# A helical minibinder against a phage gp6-like connector protein

A methionine near the end of a helix was the most distinctive residue of the site, which also took in a helical stretch of leucines, serines and charged residues. The target was the phage gp6-like head-tail connector protein from Lactobacillales, possibly a single domain of it.

Target sequence: MALLDELKNRLHIYHSVEDDFLQDNILAPSIDAIARMTGINKDSEDPQFKELVLERGRYAYNDQLEFFEDNFRSELLGLSSTLLKSDEEGDSDGGS

Starting binder, of 81 residues: DEEKEESEEEWEERRRRYRARAEKDLKEMIKLLIRLISRYIRLVRANGGGSSEEDEEEIKRLQYQITFYSKQLIQFMASSQ

Folding the sequences together gives this model.
Amino acid sequence: MALLDELKNRLHIYHSVEDDFLQDNILAPSIDAIARMTGINKDSEDPQFKELVLERGRYAYNDQLEFFEDNFRSELLGLSSTLLKSDEEGDSDGGS
Amino acid sequence: DEEKEESEEEWEERRRRYRARAEKDLKEMIKLLIRLISRYIRLVRANGGGSSEEDEEEIKRLQYQITFYSKQLIQFMASSQ
Repeated sequence: MALLDELKNRLHIYHSVEDDFLQDNILAPSIDAIARMTGINKDSEDPQFKELVLERGRYAYNDQLEFFEDNFRSELLGLSSTLLKSDEEGDSDGGS
Repeated sequence: DEEKEESEEEWEERRRRYRARAEKDLKEMIKLLIRLISRYIRLVRANGGGSSEEDEEEIKRLQYQITFYSKQLIQFMASSQ
């Protein structure tokens, strides 16, 4: 299911009138923001990444975005820490 | 009163859980920052005057993450004083 459809389901939006707004002004900025916060690739299929994107989108749509970071700090930290650990293991740290 | 008055033991247990979570988040944030900064330094040193598009993108992500979590850490420490 596309992220736009999942976002609409969370918002209980069953029409297509706002699809361009949701995609361009809500979803795309949320993908960018979560990727920047966690260091994960924007194309990630990680379920935790997608969950954070959708929740940021919900907060933004409901004009509550200023609360998102505090409410999801633990989740952002957890995802960021896990992904950074994976990258460290994949780096050529073996030269030492 | 709308709320049932809870015992001191119940109130202290909720407070202990809240503080434990806040402390865990603080510890994780510090550990993450150390790792981010270390990677940033290594990446900048390795690129010694030239870099690929992929490396420049990673440097930007690291800069953002370092700034983002540093501000939260500073806010947390200031509120704890």

All structures and outcomes came from computational prediction, and real binding may differ. Each trial mutated the template, the best design up to that point. Mutated positions always belong to the binder.

At the outset, the binder's first helix followed the target from S74 to D91, while its second lay chiefly against the target's R36, M37, T38 and G39.

## 1. Positions 21, 65 and 76

The first trial changed R to K at position 21, Q to M at 65 and F to A at 76. R21 had grazed target S74, Q65 had hydrogen-bonded to the backbone of target M37 and T38, and F76 had no lasting partner.

The variant was superior by the score and became the template. K21 hydrogen-bonded to S74, and M65 packed against target M37, T38 and G39. Nonpolar packing may have compensated for the lost backbone bonds, although no mutation was isolated.

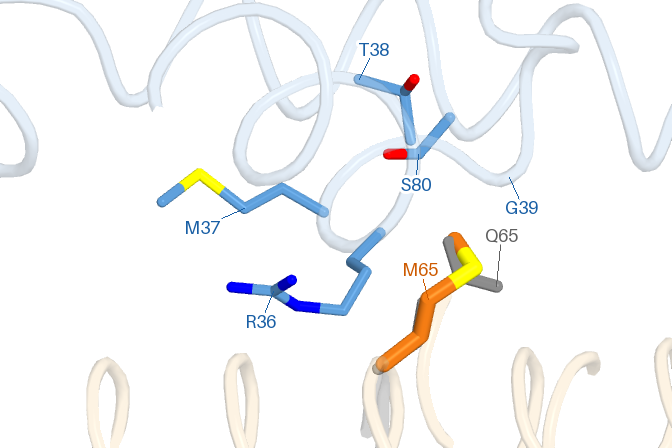
Q to M at position 65 near target M37, T38 and G39, with the old side chain gray, the new one orange and target residues blue. Here and below, any dashes link polar atoms that lie close in one sampled model; the text counts only contacts that most of the models share.

## 2. Positions 25, 39, 61 and 68

The mutations were D to I at position 25, R to M at 39, R to Y at 61 and F to I at 68. On the target, D25 had hydrogen-bonded to S74, R39 had paired with D87, R61 had touched G39, and F68 had covered M37 and E69.

The result was far inferior by the score, with no reliable pose. Removing polar partners and an aromatic ring together may have been too disruptive.

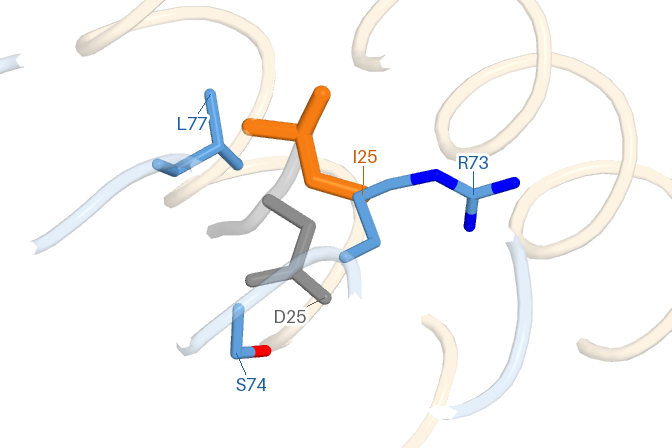
D to I at position 25, overlaid on the template's pose, with target R73, S74 and L77.

## 3. Positions 29, 36, 64 and 65

This trial changed M to S at position 29, L to F at 36, Y to S at 64 and M to Y at 65. The old side chains had rested, respectively, on target R73 and L77, on L84, on R36 and M37, and on M37 through G39.

By the score, it was far inferior, and its placement was uncertain. The new rings may have crowded spaces suited to aliphatic chains.

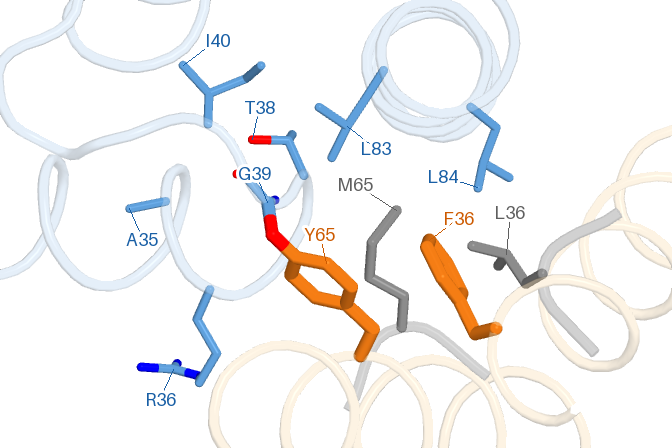
M to Y at position 65 and L to F at 36, with target T38, G39 and L84.

## 4. Positions 29, 35 and 64

Here M became W at position 29, R became E at 35 and Y became W at 64. M29 and Y64 had packed as in trial 3, while R35 had lain on target L84 and bonded to its backbone.

The score was far inferior, and no convincing complex emerged. Tryptophan's bulk could have been responsible, as could a negative charge near target E88 and D91.

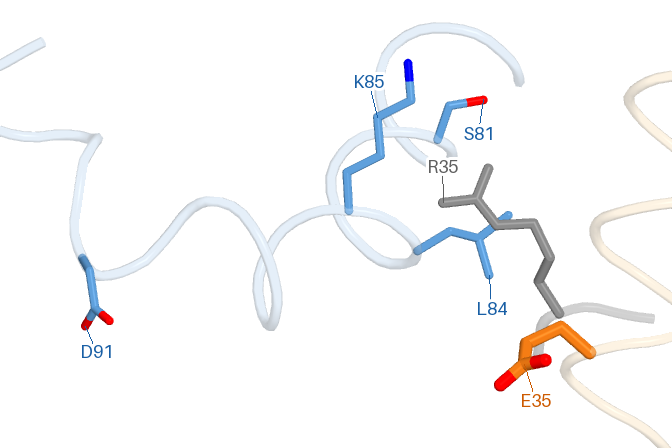
R to E at position 35, with target S81, L84, K85 and D91.

## 5. Positions 28, 29 and 68

The mutations were E to N at position 28, M to F at 29 and F to L at 68. E28 had skimmed target L77 and S81, M29 had met R73 and L77, and F68 had covered M37 and E69.

This variant proved far inferior by the score and could not be placed reliably. Adding a ring at 29 or removing one at 68 may have spoiled the fit.

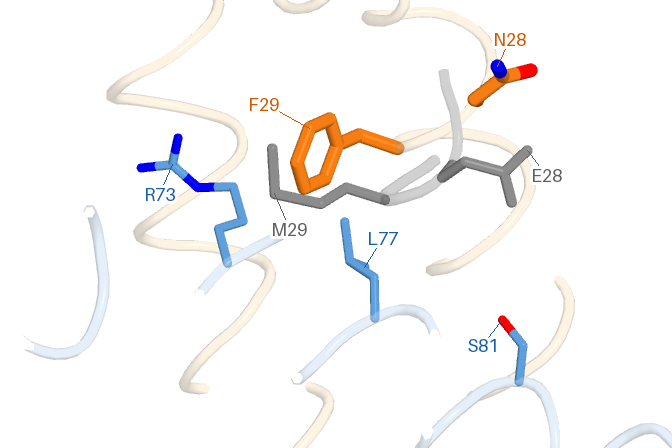
M to F at position 29 and E to N at 28, overlaid on the template's pose, with target R73, L77 and S81.

## 6. Position 36

A single mutation, L to W at position 36, replaced a side chain that had packed against target L84.

It was far inferior by the score, leaving the pose unresolved. The large indole probably did not fit where the two leucines had met.

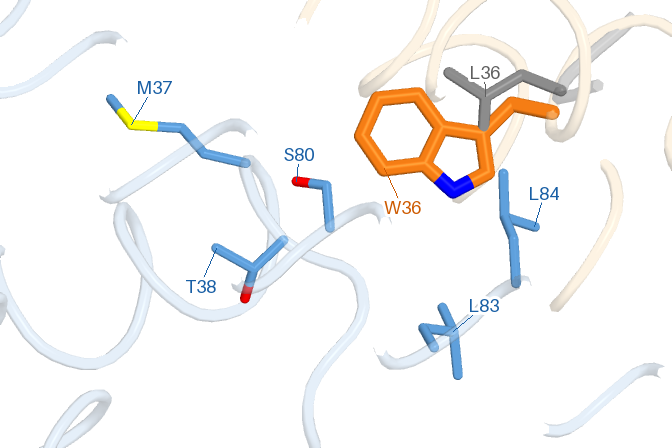
L to W at position 36, overlaid on the template's pose, with target S80, L83 and L84.

## 7. Positions 29 and 69

This trial changed M to A at position 29 and Y to F at 69. M29 had leaned on target R73 and L77. Y69 had hydrogen-bonded to target S80 and the backbone of M37 and L76.

Superior by the score, the pair was carried forward. A29 only brushed L77, while F69 packed against target M37, L76, L77 and S80. This largely nonpolar patch may have suited a ring without a hydroxyl, or alanine may have relieved crowding.

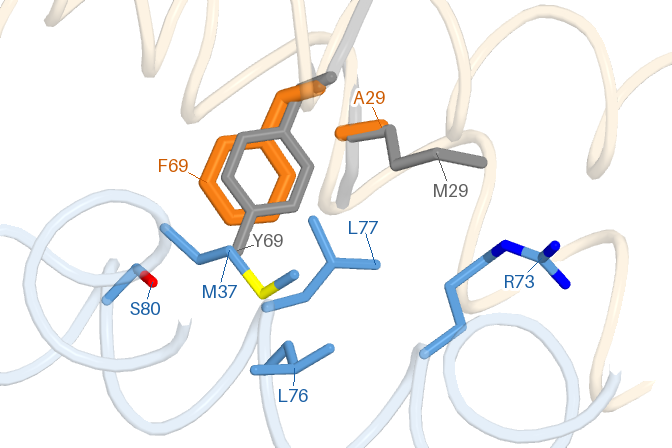
Y to F at position 69 and M to A at 29, with target M37, L76, L77 and S80.

## 8. Position 64

The only mutation was Y to N at position 64, where the ring had rested on target R36 and M37.

The score was superior, and the template was updated. N64 hydrogen-bonded to R36, and binder K21 gained a bond to the backbone of target D70, although binder M65 left M37. A compact amide apparently suited the arginine better than a ring did.

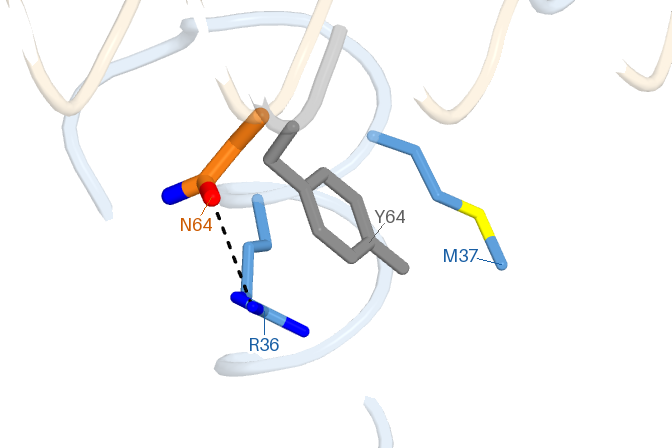
Y to N at position 64, with target R36 and M37.

## 9. Positions 25, 38, 70 and 75

The mutations were D to E at position 25, S to A at 38, S to T at 70 and Q to K at 75. D25 had hydrogen-bonded to target S74, and Q75 to target R73. Neither serine had a consistent partner.

This combination was superior by the score and became the template. E25 kept the S74 bond, reached that residue's backbone and formed a salt bridge with R73, which K75 only grazed. Glutamate's longer reach was a plausible, though unisolated, explanation.

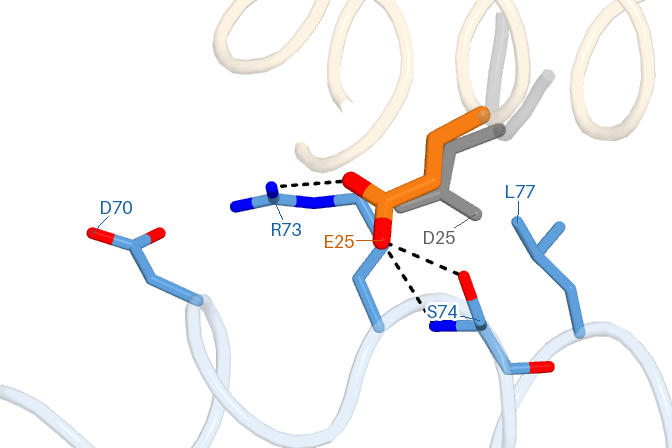
D to E at position 25, with target R73, S74 and L77.

## 10. Positions 28, 48 and 58

Here E became V at position 28, G became A at 48 and E became T at 58. Only E28 had touched the target, lightly, at S74 and L77.

The variant was far inferior by the score. V28 packed against L77, but binder K21 and R35 lost bonds to the target's backbone, and binder L36 left target L84. The interface may have shifted.

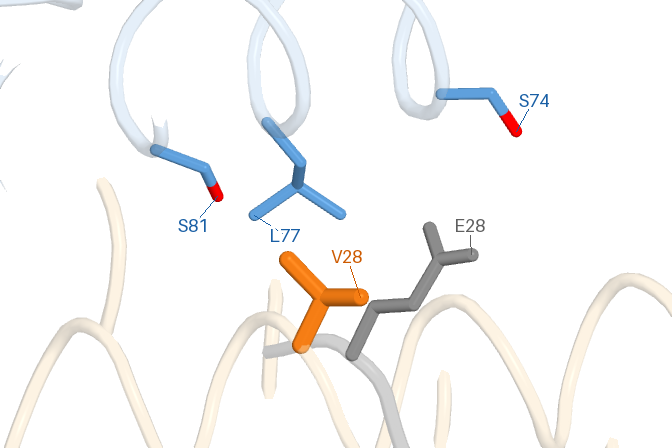
E to V at position 28, with target S74, L77 and S81.

## 11. Positions 34, 39 and 54

This trial changed I to A at position 34, R to A at 39 and E to A at 54. Only R39 had engaged the target, through a salt bridge with D91.

A far inferior score followed, without a dependable pose. Either the lost bridge or a weakened binder fold could have contributed.

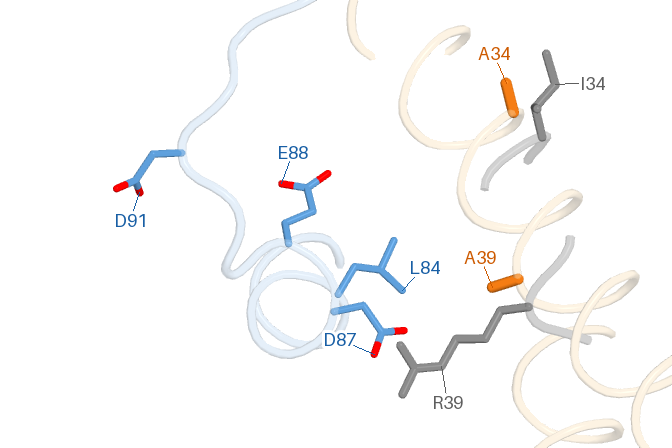
R to A at position 39 and I to A at 34, with target D87, E88 and D91.

## 12. Positions 34 and 58

The mutations were I to A at position 34 and E to T at 58, neither previously in sustained contact with the target.

By the score, the pair was far inferior, and its pose was uncertain. Contacts did not explain this, but both mutations had appeared in earlier setbacks and may have unsettled the binder's helices.

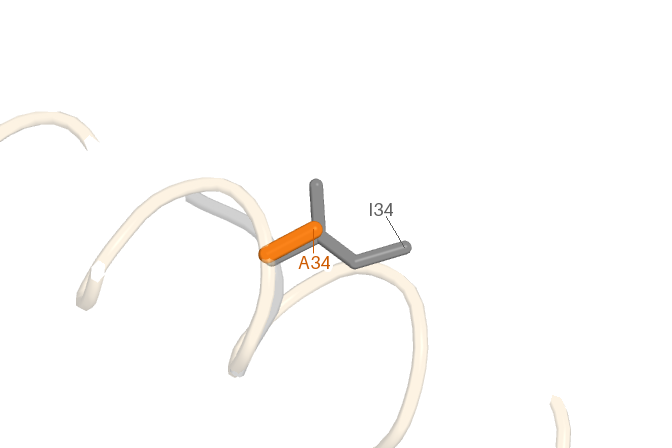
I to A at position 34, with no target residue near enough to draw.

## 13. Positions 37 and 39

Here I became H at position 37 and R became A at 39. I37 had no regular partner, whereas R39 had paired with target D91.

The score was essentially unchanged, and the template was retained. Neither new residue engaged the target. The bridge therefore seemed dispensable, shifting suspicion in trial 11 toward the other mutations.

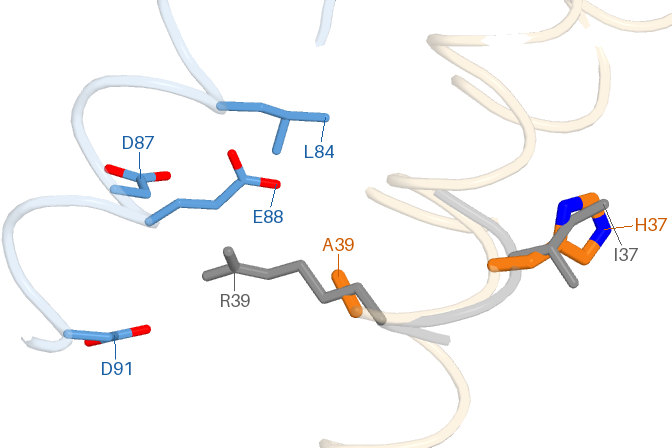
R to A at position 39 and I to H at 37, with target D87, E88 and D91.

## 14. Positions 36, 71 and 75

This trial changed L to I at position 36, K to R at 71 and K to E at 75. On the target, L36 had met L84, K71 had paired with E69, and K75 had skimmed E69, D70 and R73.

It was far inferior by the score and lacked a credible pose. E75 may have repelled the target's acids, or isoleucine's branching may have fitted poorly.

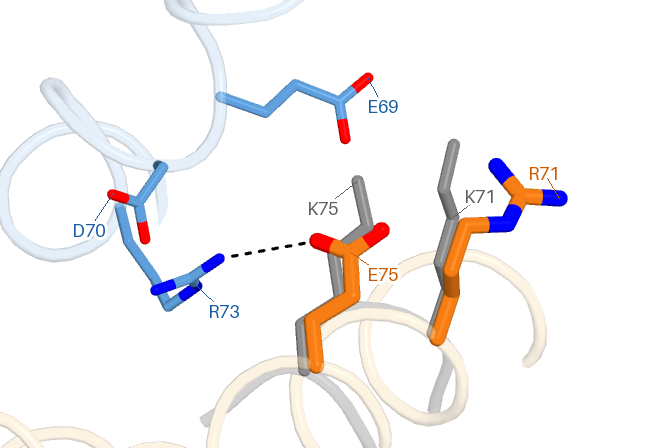
K to E at position 75 and K to R at 71, with target E69, D70 and R73.

## 15. Positions 7, 28 and 74

The mutations were S to G at position 7, E to V at 28 and I to A at 74. Only E28 had reached the target, brushing S74 and L77.

The outcome was inferior by the score. As in trial 10, V28 packed against L77 while binder R35 lost its bond to the backbone of target S81. Valine may have displaced the helix, though glycine could also have destabilized it.

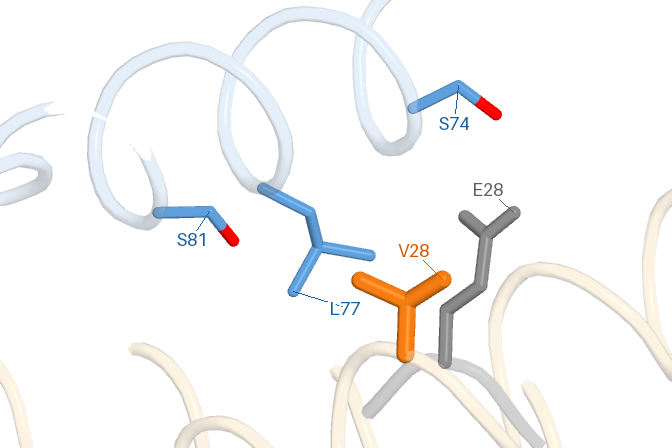
E to V at position 28, with target S74, L77 and S81.

## 16. Positions 29, 32 and 35

Here A became M at position 29, L became N at 32 and R became V at 35. On the target, A29 had grazed L77, L32 had rested on S80, and R35 had engaged S81, L84 and E88.

The score was far inferior, with no trustworthy placement. Valine could supply neither arginine's hydrogen bond nor its salt bridge, and asparagine probably packed less well than leucine.

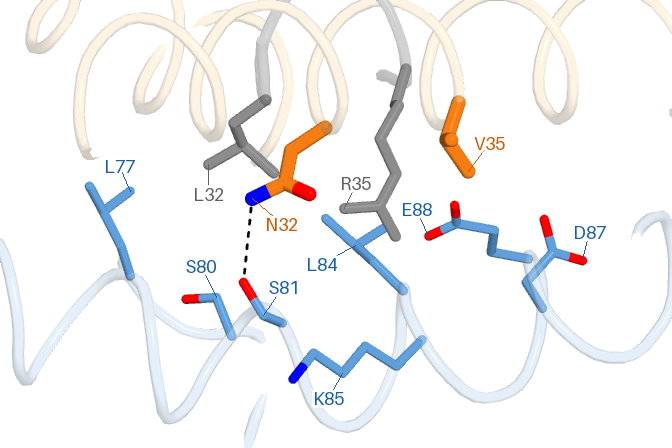
R to V at position 35 and L to N at 32, with target S80, S81, L84 and E88.

## 17. Positions 25, 39 and 64

This trial changed E to Q at position 25, R to A at 39 and N to D at 64. E25 had paired with target R73, R39 with D91, and N64 had hydrogen-bonded to R36.

The variant was far inferior by the score, its pose undetermined. Since A39 had been tolerated in trial 13, the altered charges at 25 or 64 were likelier causes.

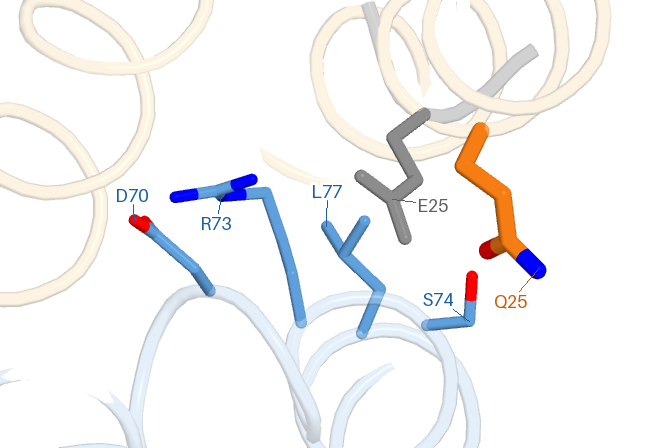
E to Q at position 25, overlaid on the template's pose, with target R73, S74 and L77.

## 18. Positions 35, 61, 64 and 68

The mutations were R to F at position 35, R to A at 61, N to Y at 64 and F to M at 68. On the target, R35 had engaged S81, L84 and E88; R61, G39 and D87; N64, R36; and F68, M37, E69 and L76.

By the score, this was far inferior, yielding no reliable complex. Losing both arginines' salt bridges probably compounded the reversal of trial 8.

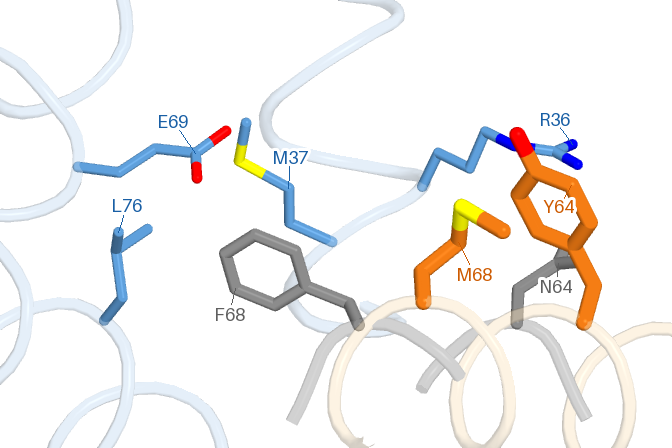
F to M at position 68 and N to Y at 64, overlaid on the template's pose, with target R36, M37, E69 and L76.

## 19. Positions 68, 69 and 75

Here F became V at position 68, F became I at 69 and K became A at 75. F68 had covered target M37, E69 and L76, F69 had covered L76, L77 and S80, and K75 had lightly touched E69, D70 and R73.

The result was far inferior by the score. V68 packed on target M37 and T38, I69 only skimmed L77 and S80, and A75 grazed R73. Neither smaller residue reached L76, suggesting that the rings had filled this patch better.

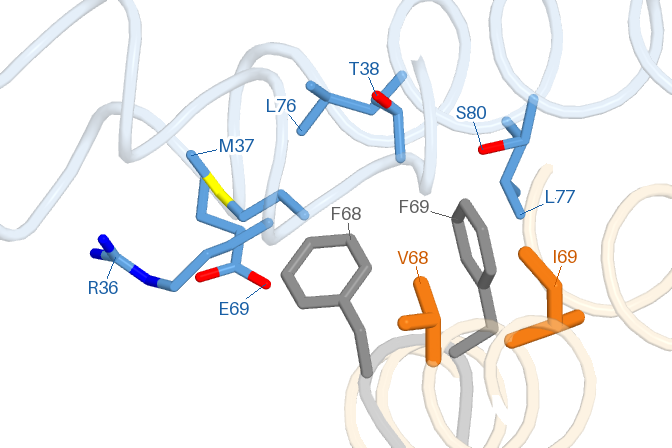
F to V at position 68 and F to I at 69, with target M37, L76, L77 and S80.

## What the target favored

The best design came from trial 9 and retained the mutations of trials 1, 7 and 8. It was far superior to the start by the score, with a confidently predicted interface.

Final sequence: DEEKEESEEEWEERRRRYRAKAEKELKEAIKLLIRLIARYIRLVRANGGGSSEEDEEEIKRLQNMITFFTKQLIKAMASSQ

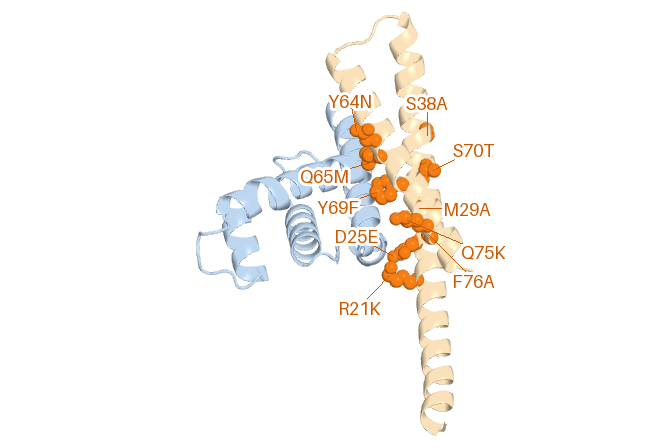
The final complex, with the target pale blue, the binder pale orange and side chains differing from the start as orange spheres.

The predictions favored a nonpolar center: binder F68 and F69 over target M37, L76 and L77, M65 against T38 and G39, and leucines at 32 and 36 against S80 and L84. Around it they favored polar partners: binder E25 for target R73 and S74, N64 for R36, R35 for S81 and E88, and K71 and Q72 for E69. Binder K21 and R61 added bonds to the target's backbone, whereas R39 appeared optional.

The predictions disfavored tryptophan at 36 and preferred asparagine to tyrosine at 64, the only mutations tested alone. Less certainly, they argued against rings at 29, valine at 28, smaller residues at 68 and 69, removing the charge at 25 or 35, and trimming I34, even though it made no lasting contact with the target.